Side chains at the interface between a minibinder and a DUF2059 protein

The target is a DUF2059 domain-containing protein from Marinomonas. Its site is mostly helical, a patch of leucine, methionine and aromatic side chains with polar and charged residues alongside.

The target sequence is: MKTKKHLMLVLSLFLSPELFSANPSINELNSCLALVDFVDTTLDNFSDHYTVDDMAIVHGGLSAYKNYLKNDVITPKLLSMYGGNEMQAKLMQKLFDRQRATFFEHLSERYSEKKLFTEYAAAINDCTANTRIRPEVAKPLNTALDKMIIMARQIQ

The starting design, a minibinder of 86 residues, is: MSREERRRRDNHFTDDEVRDFILFFRLFLEKVEAGKVEAPEELVERVKNAIDAAKYYLENGKEGAEELVAELNILLYFIFLAREAA

Folding the sequences together gives this model.
């Protein structure tokens, strides 16, 4: 048991899901986009608990990441998958938009309390482990995630 | 817009959207027949049936819209998975 736990730790470093997710699927990216959109939207429901400056930092970082995921990752992947055919890529984009709306509703039911949770920041951070994010997106996102953790602990 | 109104909208395709599904499915079948995309024989048969159902829906009073929407979305997703695996 103890020897297997140590071996499992070493093997997980070499065979970790993060290595196998170095090229995340459009499904994984779309789920991440839905999560970020849910958190960004839900934040407005309890904005009176936080300063305008804190809200702006979080919205700014989450918006930059949403835009990156949709416009810089998902849309180009779909267009490439269909050889530059815009009709096919657009139809497939509409599918993922509908699935994202459904996932948003599921998140709303599961996380119905109107408060900020530290696990939101953790879950969004897990999404970033599967993509290489350029600094101009990563920096405001990381600042937003750090701010979210502070904000979530203030209302606990 | 209420959540109920959003669900009704999301469970309904415009005629143009249904025609886009038909075209998309025909292009998929052409690639499978050309050997450019591999797909399970069951998926191919369901896509052929969905094209016929979509044409019937457009031409014959649009009965069964909810069942058609569900099938078109499921097949679109399975086609995506087949293409991503290649």

Nothing here has been assayed, so every structure and every effect on binding is a model's prediction.

At the start, the binder meets the site mainly through its second and fourth helices. Its F24, L76 and F80 lie against a hydrophobic surface that includes target I26, M81, Y82, L91, M92, L95 and F96. Binder E17 pairs with target K94, and arginines on the first helix reach target E105 and E109. Each candidate makes one substitution in the reference, meaning the best design so far, and the starting design is the first reference.

What is the expected binding outcome of N73T, on the binder's fourth helix? It is likely impaired relative to the reference. N73 forms a hydrogen bond with target R98. Threonine is also polar, but it has less reach and branches close to the backbone, which helices tend to disfavor. Either property might matter, but this candidate's pose is too uncertain for contacts to settle the matter. N73 stays.

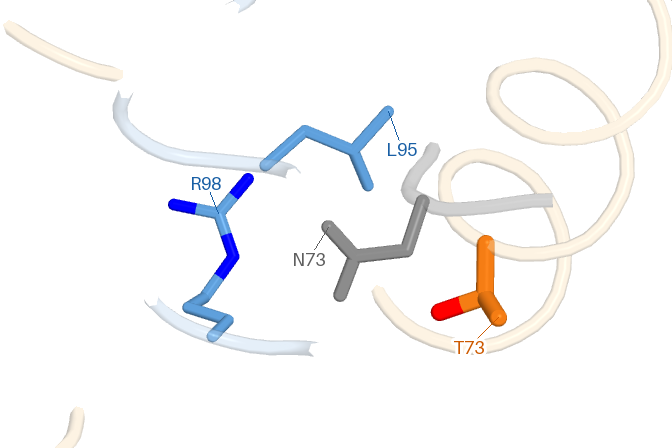
N73T is laid onto the earlier pose, with the old side chain in gray, the new one in orange and target L95 and R98 in blue. Dashes in these pictures mark polar contacts in a single prediction; only those that persist from model to model count as bonds in the text.

True or false: would R3H, on the first helix, cost the binder some of its binding? False; binding is predicted to be retained. R3 rests against target E105 and forms a salt bridge with E109, whereas the shorter, mostly neutral histidine finds no lasting partner. That outlying charge pair apparently contributes little, and the reference is unchanged.

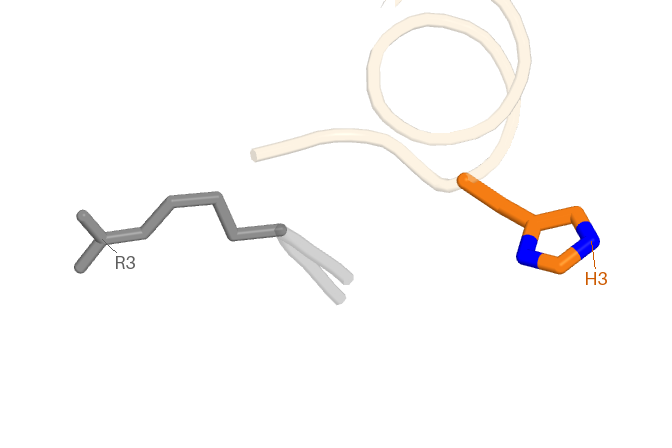
R3H is shown with the old binder laid onto the new pose and no target residue near enough to draw.

Is the L81D candidate, altered on the fourth helix, a stronger binder? Yes, it is predicted to be far stronger. Leucine only grazes target N27, while aspartate sits against it and forms a hydrogen bond, so a polar partner seems to suit this amide better than a hydrocarbon does.

The pose also shifts. Binder E17 trades target K94 for R98, and binder D20 takes up a salt bridge with K94 while touching target L91. Binder R3 leaves target E105, and binder F21 leaves L91. The gain may reflect this rearrangement as well as the new bond. L81D is carried into the reference.

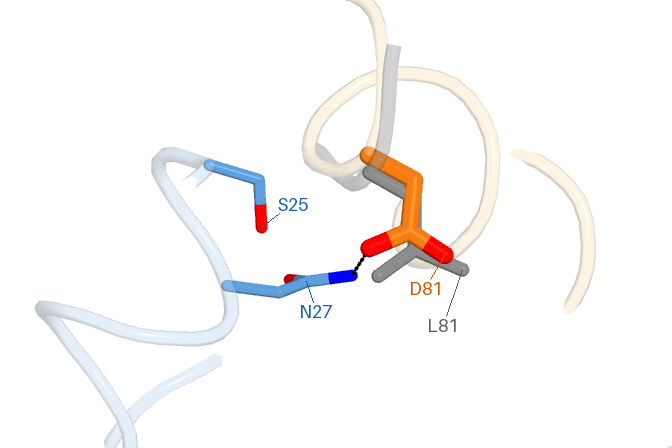
L81D is shown beside target S25 and N27, with the old binder laid onto the new pose.

How is F24V, on the second helix, expected to compare with this new reference? Binding is likely to be greatly impaired. The F24 ring touches target Y82, L91, M92 and L95, and valine keeps all but Y82. As the pose moves, binder F28 and V37 also lose Y82. Uncovering that tyrosine may be the cost, and new contacts elsewhere, such as binder F80 with target M92, do not make up for it. The substitution is set aside.

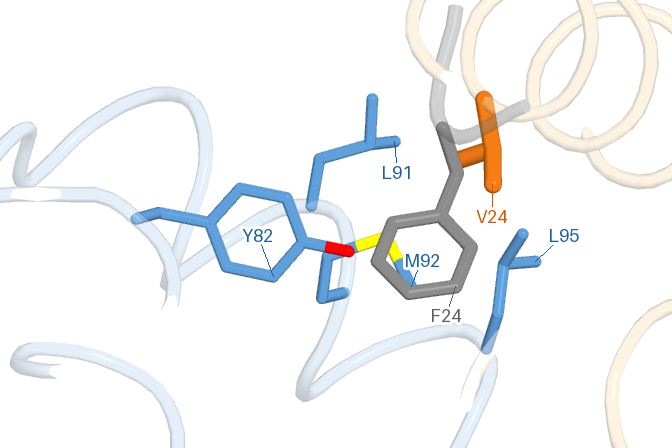
F24V is shown among target Y82, L91, M92 and L95.

Is it true that R83E, a charge reversal on the fourth helix, would cost some binding? No; the candidate is predicted to gain binding. In the reference, R83 hydrogen bonds to the backbone of target N23. Glutamate instead lies against target Y82 and hydrogen bonds to it, a plausible match because a tyrosine hydroxyl can donate to a carboxylate.

The binder settles differently too. Its F80 gains target Y82 and M92, and its K31 moves from Y82 to a hydrogen bond with target Q88. Binder F28 releases Y82, and binder F21 releases target R98. The fourth helix thus takes over some of the work of covering the tyrosine. R83E joins L81D in the reference.

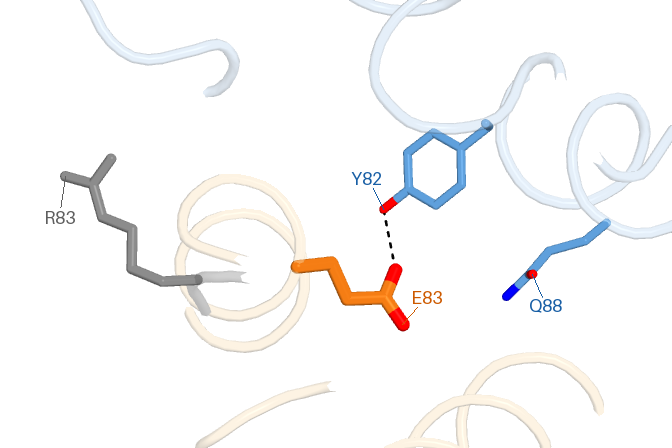
R83E is shown near target Y82 and Q88, with the old binder laid onto the new pose.

Does D20T, on the second helix, make a stronger binder? No, it is predicted to be far weaker. Aspartate touches target L91 and forms a salt bridge with K94. Threonine keeps L91 and adds target L95, but it has no charge to offer the lysine. The lost bridge is the likeliest cause, although nearby packing also changes, with binder L23 leaving L91 and binder L27 leaving target Q88. D20 is kept.

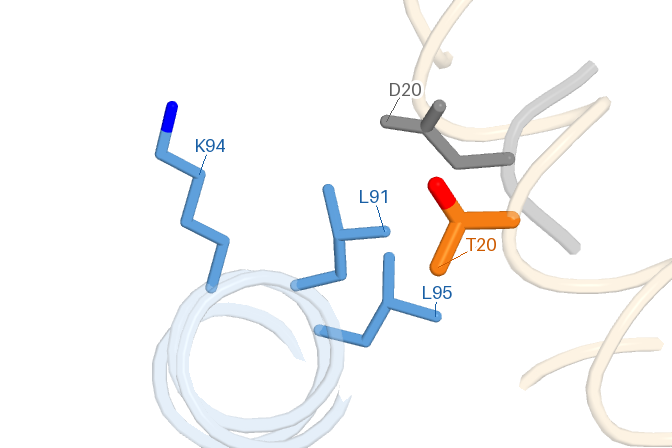
D20T is shown with target L91, K94 and L95.

What should we expect of E84F, near the end of the fourth helix? Binding is likely comparable to the reference. Glutamate lies against target S25, I26, K77 and M81, bonding to the I26 backbone and pairing with the charge of K77. Phenylalanine gives up those polar links and S25, but adds target L78 and M92. Hydrophobic burial seems to repay roughly what is lost, and E84 remains.

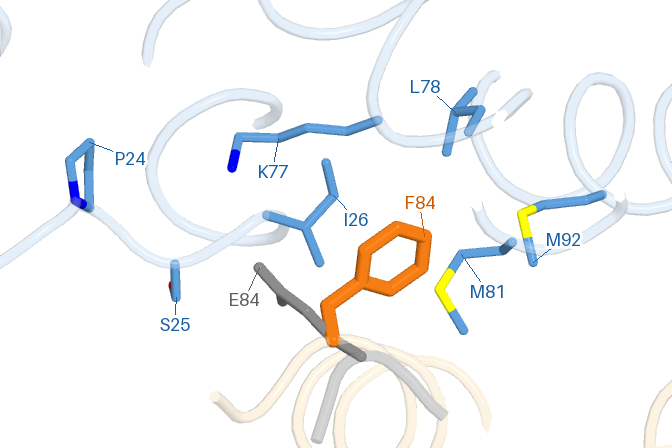
E84F is shown among target S25, I26, K77, L78, M81 and M92.

True or false: would L23K, on the second helix, sacrifice some binding? False; the modelled binding holds. Leucine and lysine both rest on target L91. Presumably the hydrocarbon stem of lysine supplies that contact while its charged tip stays in water. The reference keeps L23.

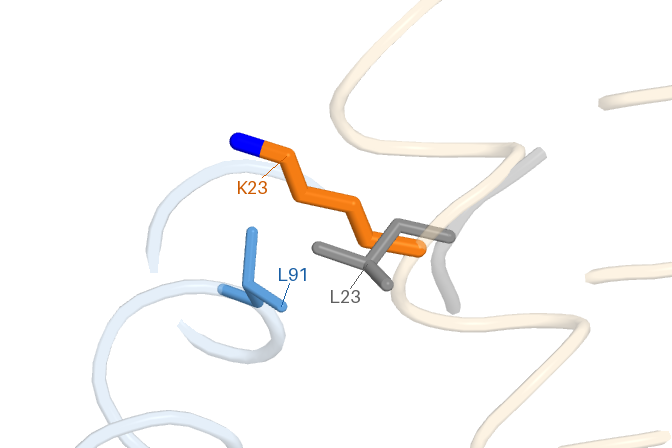
L23K is shown beside target L91.

Is the F24A candidate, back on the second helix, a stronger binder? Yes, it is predicted to be stronger. Phenylalanine touches target Y82, L91, M92 and L95, whereas alanine reaches only L91, and binder F80 also loses target Q99. These contacts do not explain the gain.

Why might alanine and valine differ so much? Alanine favors a helix, while branched valine fits one less comfortably. They also enter different references: valine comes before R83E, and alanine after binder E83 and F80 have engaged target Y82, which may make the ring dispensable. The comparisons cannot separate these possibilities. F24A is carried forward with L81D and R83E.

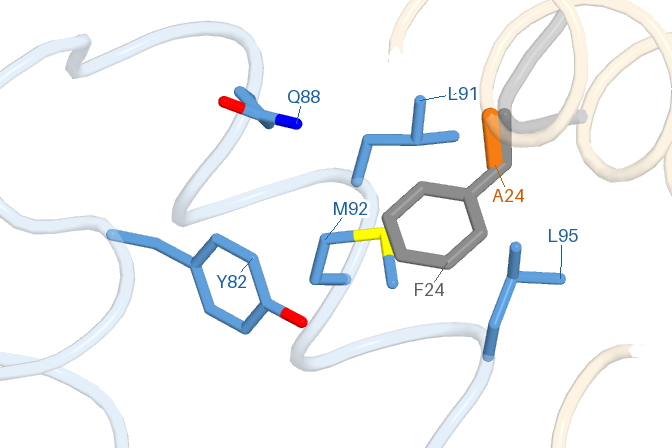
F24A is shown with target Y82, Q88, L91, M92 and L95.

Where is N73D, on the fourth helix, expected to stand against the updated reference? Its binding is likely comparable. By now N73 makes a backbone hydrogen bond with target Q99. Aspartate preserves it and adds a hydrogen bond to target T102. The extra bond may only repay the cost of drawing a charge out of water, and the substitution is not adopted.

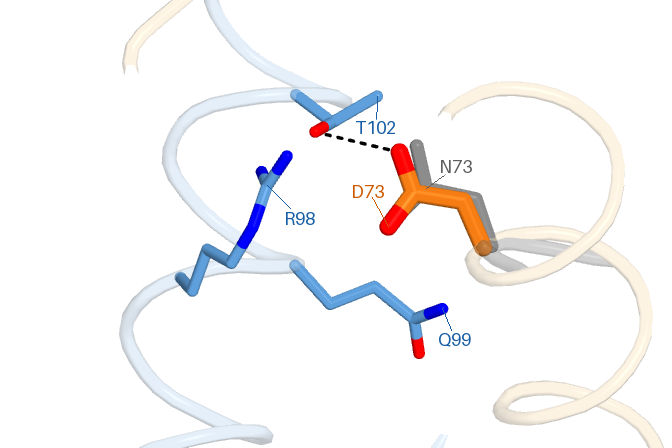
N73D is shown near target R98, Q99 and T102.

Is it true that F13P, in the loop before the second helix, would weaken binding? No; binding is expected to be retained. F13 lies against target R98, which proline hardly reaches. Meanwhile binder F21 picks up R98 and binder R7 pairs with target E109, perhaps compensating. The reference keeps F13.

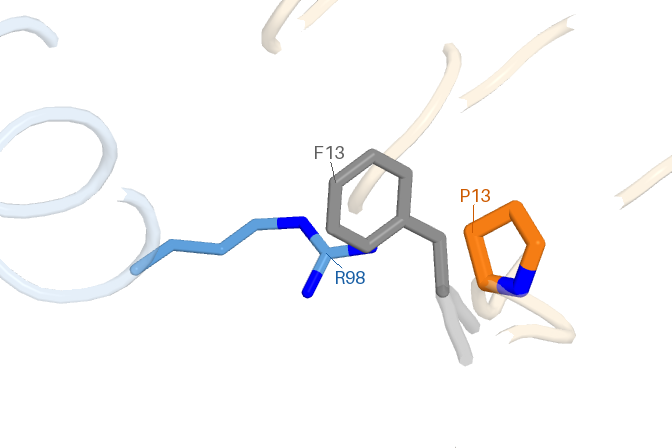
F13P is shown beside target R98.

Does F80W, on the fourth helix, give a stronger binder? No, the prediction is a weaker one. Phenylalanine sits among target I26, Y82, M92 and F96. Tryptophan keeps them all, adds target N27, L78 and M81, and hydrogen bonds to Q99. The contacts alone do not account for the loss, though the larger ring may crowd a space that phenylalanine already fills. F80 stays.

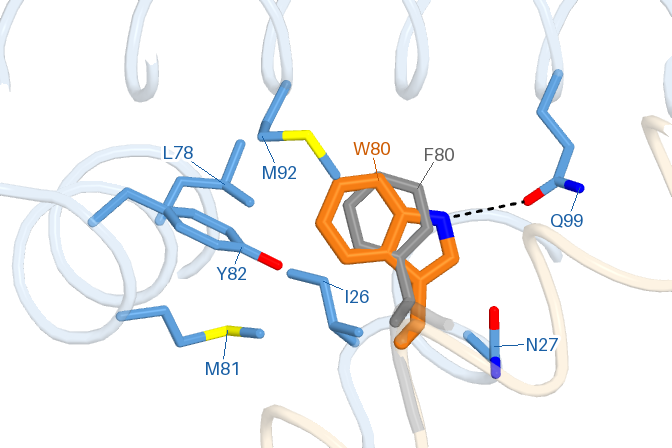
F80W is shown among target I26, N27, L78, M81, Y82, M92 and Q99.

What is the expected outcome of L27M, on the second helix? Binding is likely similar to that of the reference. Leucine touches target Q88, and the longer, more flexible methionine reaches M87 as well. Either nonpolar side chain seems adequate at this edge of the site, so the reference stands.

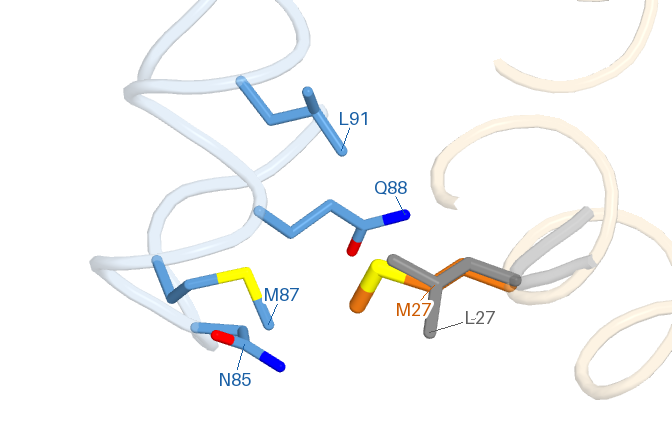
L27M is shown with target N85, M87, Q88 and L91.

True or false: would Y77S, on the fourth helix, cost the binder some of its hold? False; the computed binding is about the same. Tyrosine leans on target N27 and F103 and makes a backbone hydrogen bond with N27. Serine loses the packing but keeps that bond and adds another to target Q99, which may offset the missing ring. Y77 remains.

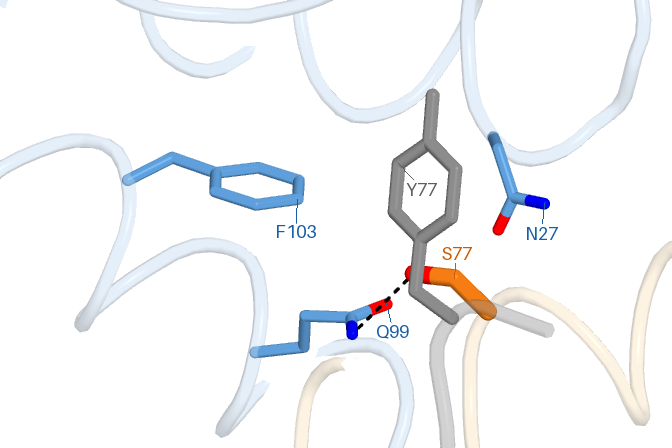
Y77S is shown near target N27, Q99 and F103.

Is the N73H candidate, changed on the fourth helix, a stronger binder? No, it is predicted to bind about as well. Histidine retains the backbone hydrogen bond with target Q99, lies against R98, Q99 and T102, and hydrogen bonds to T102. As with aspartate, added contact here brings no evident benefit, and N73 is kept. The poorer result with threonine may reflect its branching or its earlier reference.

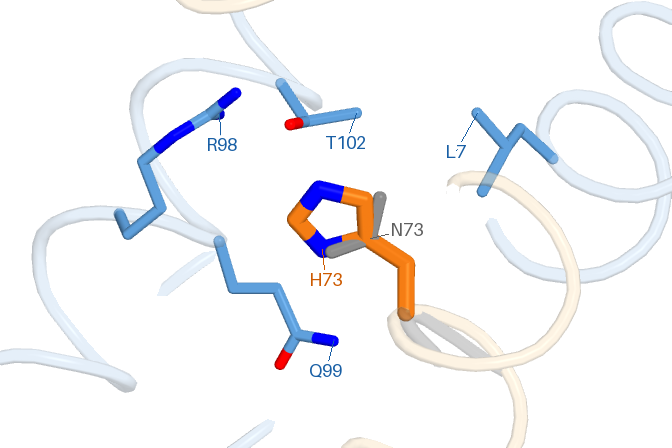
N73H is shown with target L7, R98, Q99 and T102, with the old binder laid onto the new pose.

How should L23W, on the second helix, fare against the reference? Its binding is likely comparable. Tryptophan keeps leucine's contact with target L91 and extends to M87. Since aliphatic, charged and aromatic side chains all fare alike, this position probably has open space beside it. The substitution is not carried forward.

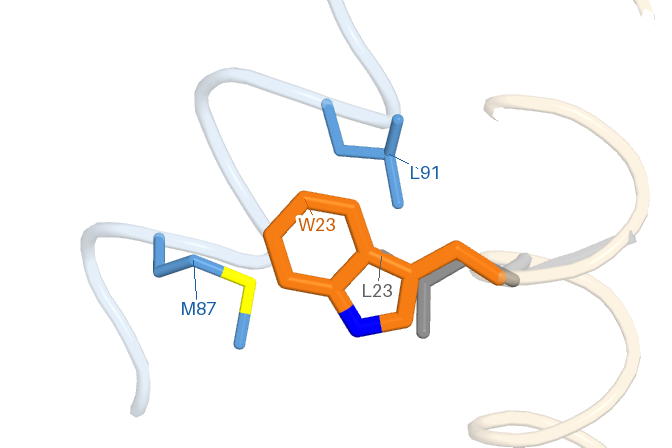
L23W is shown beside target M87 and L91.

Is it true that Y77R, on the fourth helix, would lose some binding? No; binding is predicted to hold. Arginine keeps the packing and backbone hydrogen bond with target N27 and exchanges target F103 for Q99, while binder E83 loses its hydrogen bond to target Y82. Tyrosine, serine and arginine all share the backbone bond, which suggests that the side chain is secondary here. The reference is unchanged.

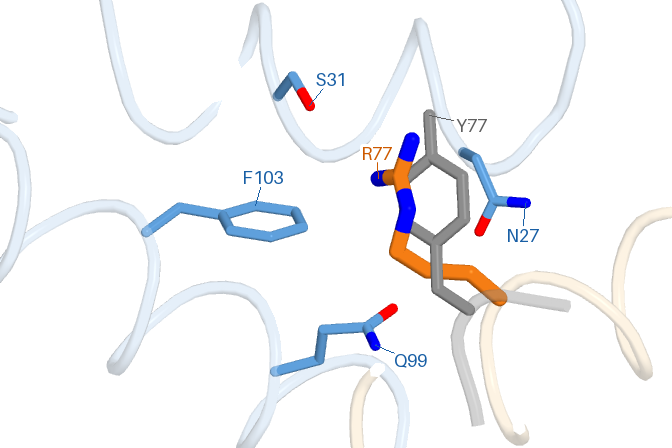
Y77R is shown among target N27, S31, Q99 and F103.

Does E17N, on the second helix, make a stronger binder? No, it is expected to bind about as well. Glutamate forms a salt bridge with target R98, whereas neutral asparagine rests against that arginine and hydrogen bonds to it. Keeping a polar link to the same partner may be why losing this charge is tolerated. E17 stays.

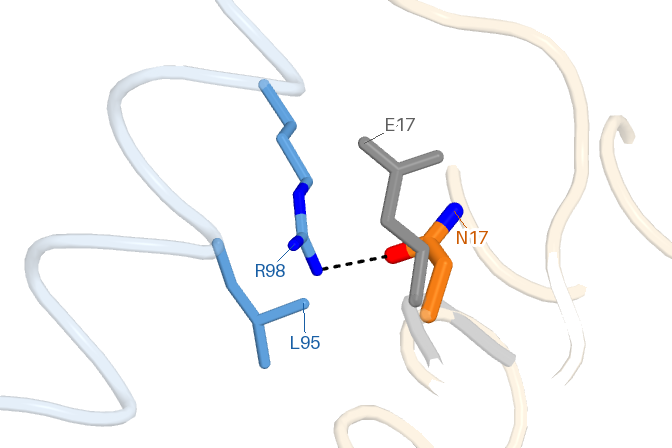
E17N is shown with target L95 and R98.

Which design comes out best overall? It is the one carrying F24A, L81D and R83E, which is predicted to bind far better than the start and has a confidently modelled interface.

Its sequence is: MSREERRRRDNHFTDDEVRDFILAFRLFLEKVEAGKVEAPEELVERVKNAIDAAKYYLENGKEGAEELVAELNILLYFIFDAEEAA

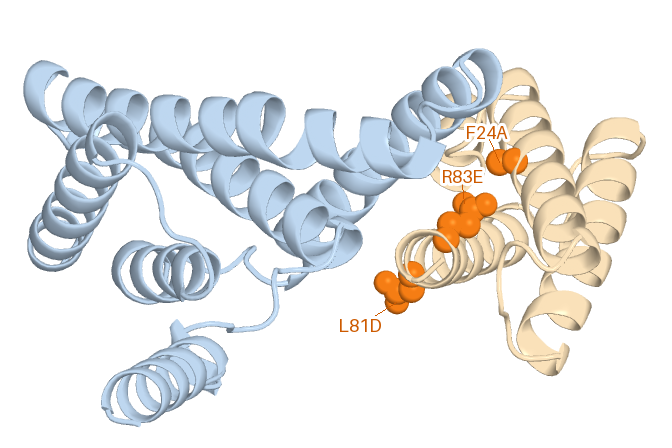
The whole final complex is shown with the target in pale blue, the binder in pale orange and the side chains changed by F24A, L81D and R83E as orange spheres.

What, then, does this target want from a binder? The predictions favor a hydrophobic center with well-placed acidic residues around it. In the center, binder F80 sits among target I26, Y82, M92 and F96, while binder F21 and L76, neither of them varied, cover target L95. Around it, the favored side chains are aspartate at binder position 81 for target N27, aspartate at 20 for target K94, and glutamate at 83 for target Y82. With those in place, a small alanine is preferred to phenylalanine at 24, facing target L91.

Binder positions 3, 13, 17, 23, 27, 77 and 84 tolerate the substitutions tried, with no clear predicted gain. The predictions argue against trading the charge at 20 for threonine and against enlarging F80 to tryptophan. They also disfavor the branched threonine at 73 and valine at 24, at least in the references where these appear. Above all, they favor matching each side chain to its partner and its space, since touching more of the target does not reliably improve modelled binding.